# Editing an antibody against an XRE family regulator

Our target was an XRE family transcriptional regulator from a Candidatus Saccharibacteria bacterium, possibly just one domain of it. The binder was an antibody Fv.

Target sequence: MNEAKLRKSIGSNLQKARKAKRLTQREVAEAVGLTTNYYATLEQGAAIASVETLYAVFKFLGVKASSIFPDRA

Starting antibody: VH: EVQLLESGGGLVQPGGSLRLSCAASGFTFRIFAMSWVRQAPGKGLEWVSAISYEGDETYYADSVKGRFTISRDNSKNTLYLQMNSLRAEDTAVYYCVKLGGYNVPDFGKYIDSWGRGTTVTVSS VL: QSVLTQPPSVSEAPGQRVTIACSGSSSKIGSSSKSWYQQLPGKAPTLLIYYNDQRPSGVSDRFSGSKSGTSASLAISGLQSEDEADYYCAAFDSDSLRTVFGGGTKVTVL

The site was mostly helical, spanning Lys21 to Gly33 and Glu52 to Leu61, with charged side chains alongside hydrophobic ones. Target residues carry no prefix here, while H: and L: mark the antibody's heavy and light chains, each numbered sequentially.

Every structure and outcome you will meet was computed, not measured. Each candidate was made from the best design so far, the current lead, and compared with it.

## 1. H:R30I

The predicted affinity conferred by H:R30I trailed far behind that of the starting design. H:Arg30, in CDR-H1, had formed a salt bridge with Glu27 and a hydrogen bond to the backbone of Arg22. An isoleucine side chain can do neither, which probably explains why no reliable complex emerged.

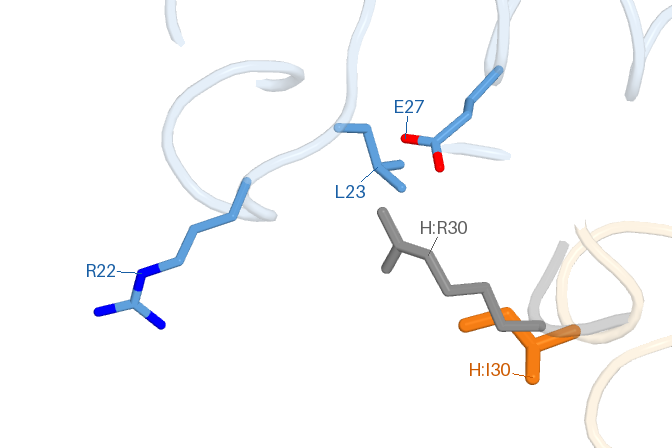
H:R30I near Arg22, Leu23 and Glu27, with the old side chain gray, the new one orange and target residues blue. Throughout, dashed lines are the polar contacts of just the one model drawn; the text goes by what most predictions agree on, which may be fewer bonds.

## 2. H:E54W

With H:E54W, the antibody was predicted to bind far less avidly. In CDR-H2, H:Glu54 had paired with the positive charge of Lys21. Tryptophan offered a bulky, neutral ring instead, and the model could no longer place the antibody with confidence. I would suspect the lost charge, although size may have contributed.

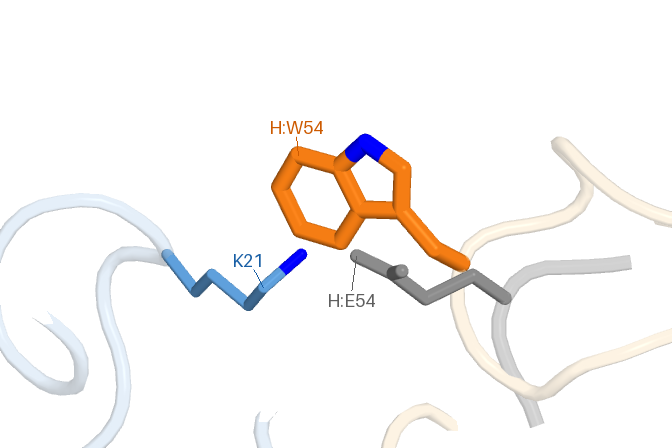
H:E54W beside the target's Lys21.

## 3. H:Y53L/H:E54Q

Given H:Y53L/H:E54Q, the model expected greatly diminished binding. H:Tyr53, also in CDR-H2, had rested against Phe60 and hydrogen-bonded to its backbone. Leucine lacks both ring and hydroxyl, while glutamine keeps glutamate's shape without its charge for Lys21. The pose became uncertain, and we could not divide the blame between the edits.

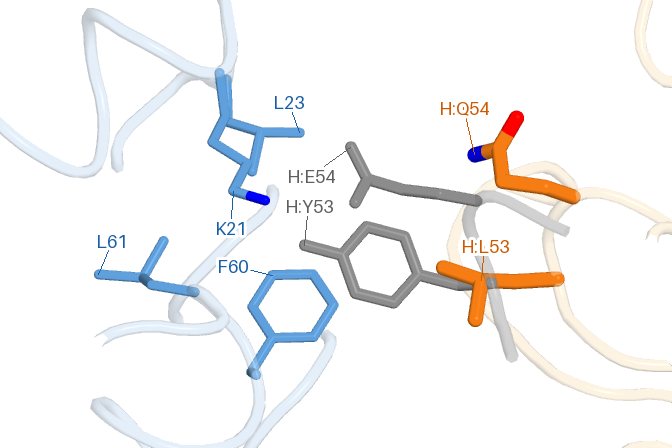
H:Y53L/H:E54Q with Lys21, Leu23, Phe60 and Leu61.

## 4. H:Y53R

When H:Y53R was made, predicted recognition of the target deteriorated sharply. This time H:Tyr53 changed alone, and again there was no dependable pose. Arginine can donate hydrogen bonds, but a flexible, positive side chain was presumably a poor substitute for an aromatic ring against Phe60, especially with Lys21 nearby.

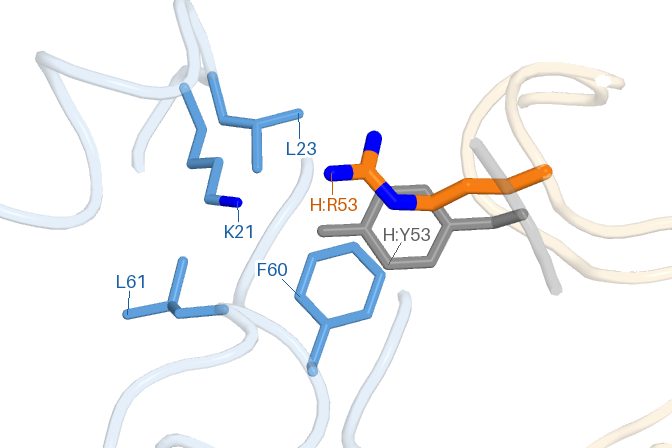
H:Y53R among Lys21, Leu23, Phe60 and Leu61.

## 5. H:Y53I

The computed affinity with H:Y53I fell far short of the current lead's. Isoleucine is hydrophobic, but it is short and branched, with no hydroxyl for the Phe60 backbone, and the docking was left unresolved. Taken with the arginine result, this suggested that the site suited tyrosine's combination of a flat ring and a polar tip.

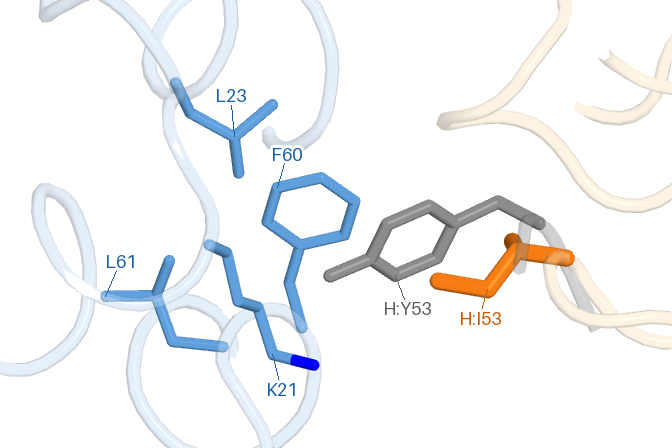
H:Y53I with Lys21, Leu23, Phe60 and Leu61 around it.

## 6. H:E54Y/H:Y102L

With H:E54Y/H:Y102L, the modelled antibody bound less avidly. The first edit removed the charge facing Lys21. The second replaced H:Tyr102 in CDR-H3, which had lain against Val32 and Ala56 and hydrogen-bonded to the Val32 backbone. Either could have mattered. With no trustworthy pose, we could not tell why this decline was milder than the earlier ones.

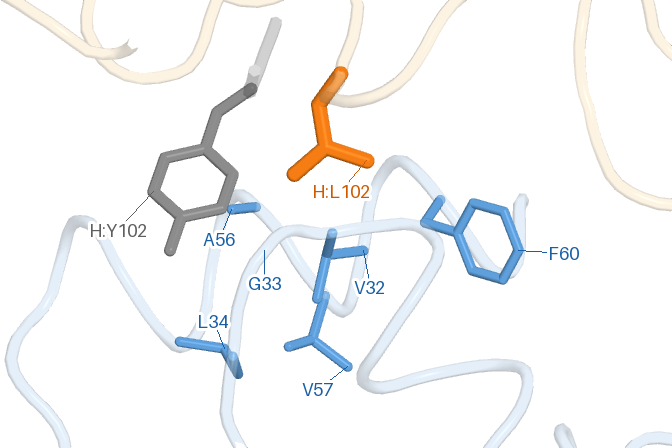
H:Y102L near Val32, Gly33, Leu34, Ala56, Val57 and Phe60.

## 7. H:N103G

Given H:N103G, the model expected improved binding. H:Asn103, in CDR-H3, had only grazed Tyr55 and Lys59, and glycine was similarly slight in its contact with Glu52, Tyr55 and Ala56. Those contacts did not explain the gain, though glycine's backbone freedom may have let the loop settle more comfortably. This candidate became the current lead.

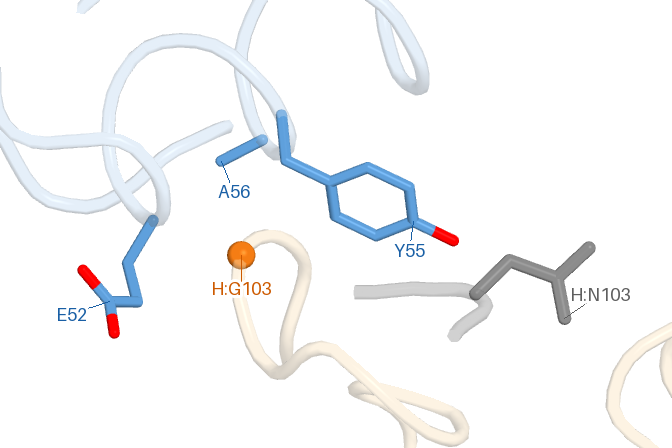
H:N103G near Glu52, Tyr55 and Ala56, with the old binder laid onto the new pose.

## 8. H:Y53E/H:Y102R

Once H:Y53E/H:Y102R was made, computed recognition deteriorated severely. In the current lead, H:Tyr53 still engaged Phe60, and H:Tyr102 leaned on Val32, Ala56 and Lys59. Both rings gave way to charged side chains, and no credible arrangement was found. Charges may have been unwelcome on these largely nonpolar surfaces, but neither edit was isolated.

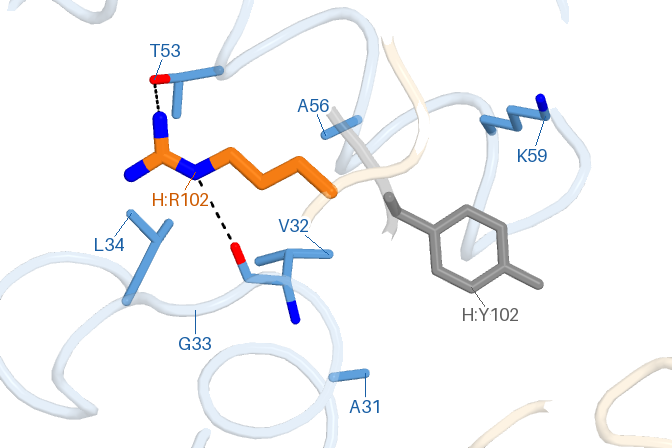
H:Y102R with Ala31, Val32, Gly33, Leu34, Thr53, Ala56 and Lys59.

## 9. H:I31V/L:S94E

The predicted affinity conferred by H:I31V/L:S94E far exceeded that of the current lead. In CDR-H1, H:Ile31 had pressed against Glu27, Glu30, Ala31 and Phe60. The smaller valine kept only the two hydrophobic partners, Ala31 and Phe60. In CDR-L3, L:Glu94 merely brushed Lys59, as the serine had, and elsewhere the backbone of H:Gly103 gained a hydrogen bond to that lysine.

A neater hydrophobic fit might have helped, as might a negative charge near Lys59, but we could credit neither edit alone. Both were carried forward in the new lead.

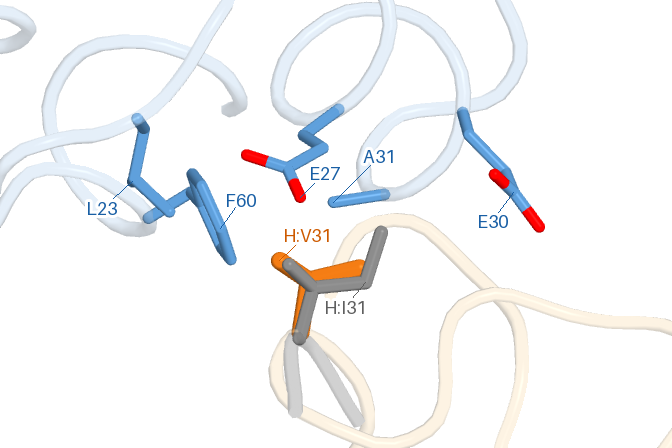
H:I31V with Leu23, Glu27, Glu30, Ala31 and Phe60.

## 10. H:R30H

With H:R30H, the antibody was expected to bind less avidly. Histidine touched Glu27 and hydrogen-bonded to it, but arginine's salt bridge and its bond to the Arg22 backbone were gone. So was the more distant bond between H:Gly103 and Lys59. A shorter, mostly neutral side chain seemed a weaker partner for the glutamate.

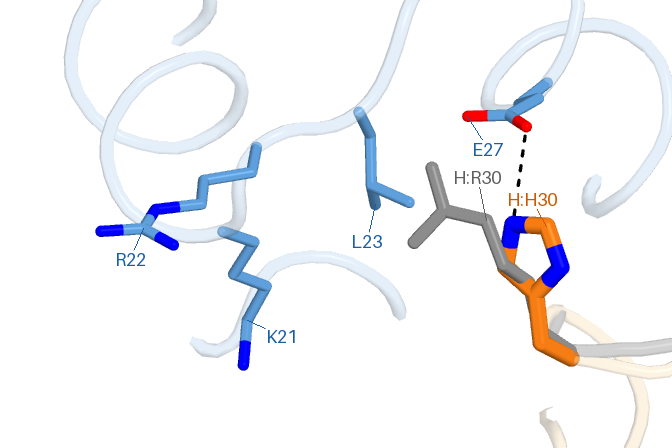
H:R30H near Lys21, Arg22, Leu23 and Glu27.

## 11. H:V31T/H:E54H

Given H:V31T/H:E54H, the model expected much diminished binding. Threonine put a hydroxyl where H:Val31 had met Ala31 and Phe60, and histidine removed the negative partner of Lys21. The antibody's placement became unreliable. Either change could have been responsible, although every candidate so far that replaced H:Glu54 had fared worse.

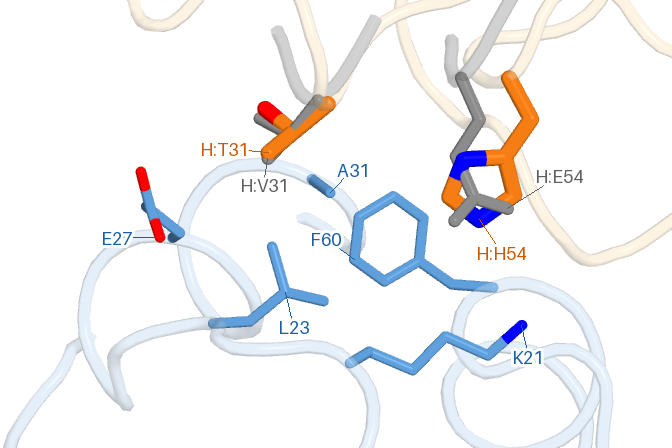
H:V31T/H:E54H with Lys21, Leu23, Glu27, Ala31 and Phe60.

## 12. H:R30K

When H:R30K was made, predicted recognition continued essentially unaltered. Lysine kept the salt bridge to Glu27 while giving up the hydrogen bond to the Arg22 backbone. Set that beside isoleucine and histidine, and you can infer that the positive charge mattered more than the backbone bond. The current lead kept its arginine.

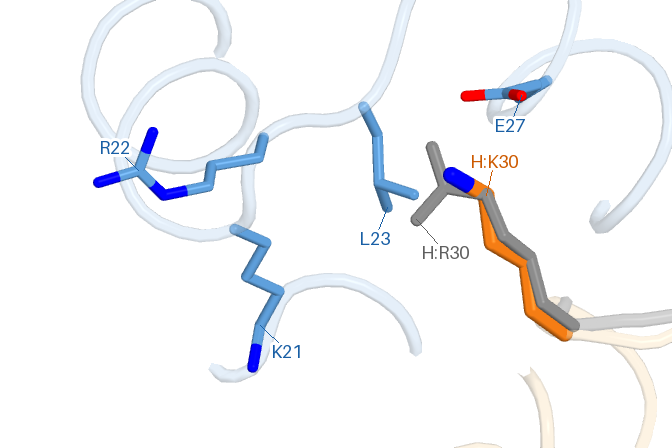
H:R30K beside Lys21, Arg22, Leu23 and Glu27.

## 13. H:F27R/H:F107Y

The modelled affinity with H:F27R/H:F107Y lay far below the current lead's. H:Phe27, in CDR-H1, had scarcely reached Glu30, while H:Phe107, in CDR-H3, had sat against Glu52. The variant gave no convincing pose, which those modest contacts hardly explained. A phenylalanine at H:27 often supports its own loop, so arginine may have disturbed that, but the added hydroxyl at H:107 could also have been at fault.

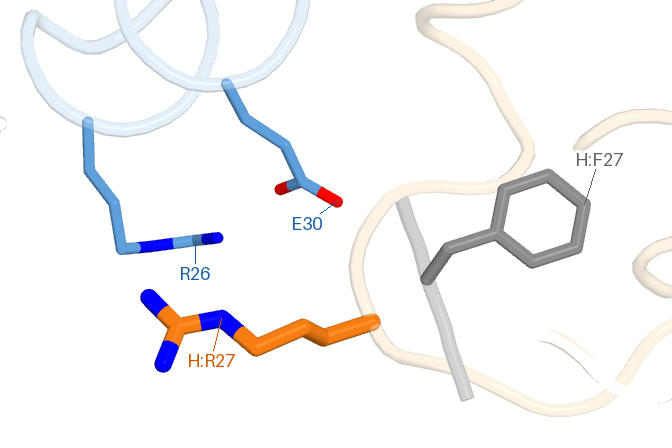
H:F27R near Arg26 and Glu30, with the variant laid onto the earlier design's pose.

## 14. H:F32Y

With H:F32Y, the antibody was predicted to bind much less avidly. H:Phe32, in CDR-H1, had covered Glu30 and Ala31. Tyrosine stayed against Glu30 and even hydrogen-bonded to it, but no longer packed against Ala31. Perhaps accommodating the hydroxyl drew the ring off that small hydrophobic surface. Notice that a new hydrogen bond did not guarantee a better prediction.

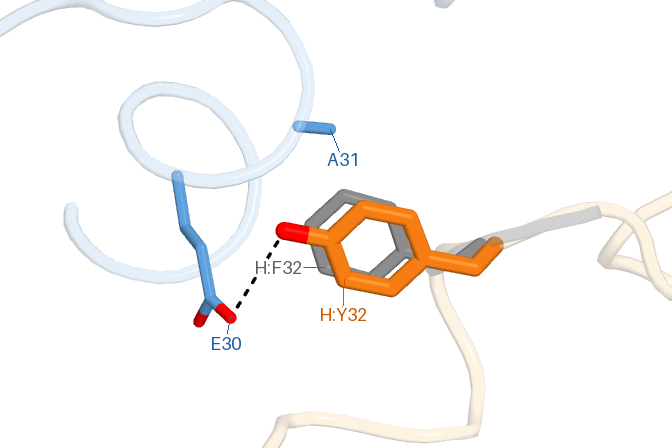
H:F32Y against Glu30 and Ala31.

## 15. H:G101V

Given H:G101V, the model expected improved binding. H:Gly101, in CDR-H3, had made only glancing contact with Ala31, whereas valine settled against Gly33, which has no side chain to obstruct it. Next door, H:Tyr102 gained a backbone-to-backbone hydrogen bond with Ala31 and packing against Lys59 and Phe60.

In exchange, H:Tyr102 left Ala56, H:Val104 left Tyr55, and H:Gly103 lost its bond to Lys59. The benefit therefore probably involved a reseating of the loop as well as the valine's own contact. This candidate became the current lead.

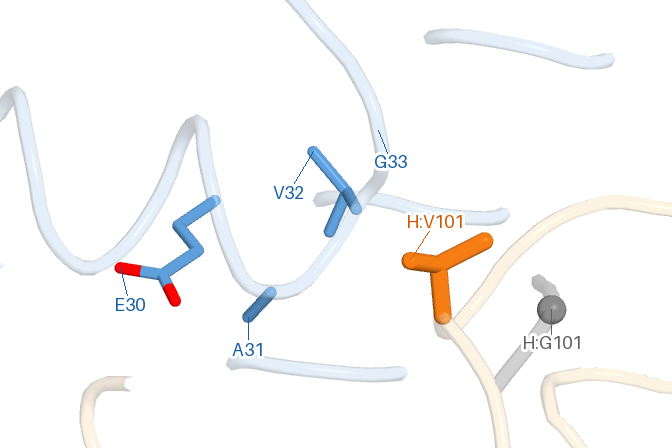
H:G101V with Glu30, Ala31, Val32 and Gly33.

## The best design

That last candidate was the best overall, combining H:I31V/H:G101V/H:N103G/L:S94E. Its predicted binding was far better than the starting antibody's, and its interface was modelled with confidence.

Final antibody: VH: EVQLLESGGGLVQPGGSLRLSCAASGFTFRVFAMSWVRQAPGKGLEWVSAISYEGDETYYADSVKGRFTISRDNSKNTLYLQMNSLRAEDTAVYYCVKLGVYGVPDFGKYIDSWGRGTTVTVSS VL: QSVLTQPPSVSEAPGQRVTIACSGSSSKIGSSSKSWYQQLPGKAPTLLIYYNDQRPSGVSDRFSGSKSGTSASLAISGLQSEDEADYYCAAFDEDSLRTVFGGGTKVTVL

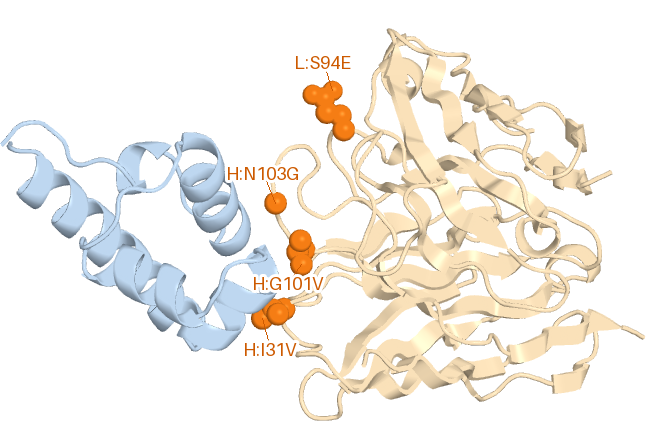
The whole final complex, with the target pale blue, the binder pale orange and side chains that differ from the start as orange spheres.

## What this target wants from a binder

The predictions favored two complementary charges: arginine or lysine at H:30 for Glu27, and glutamate at H:54 for Lys21. H:Thr28, which was never varied, added hydrogen bonds to Arg26 and Glu30.

Around Ala31, Val32 and Phe60, they favored hydrophobic and aromatic side chains. These were valine at H:31, phenylalanine at H:32, and tyrosines at H:53 and H:102, although H:31 and H:102 were changed only alongside other edits.

In CDR-H3 they preferred valine at H:101, against Gly33, and glycine at H:103. H:Val104 ended up against Glu52, and H:Phe107 against Tyr55, Ala56 and Lys59. L:Glu94 belonged to a favorable pair of edits, but its own contribution remained unknown.

As for what to avoid, the predictions argued against neutralizing either salt bridge, trading H:Tyr53 for an aliphatic or charged residue, and adding a hydroxyl to H:Phe32. The gains came instead from edits to residues that had made only light or nonpolar contact, with both charge pairs and the aromatic rings left in place.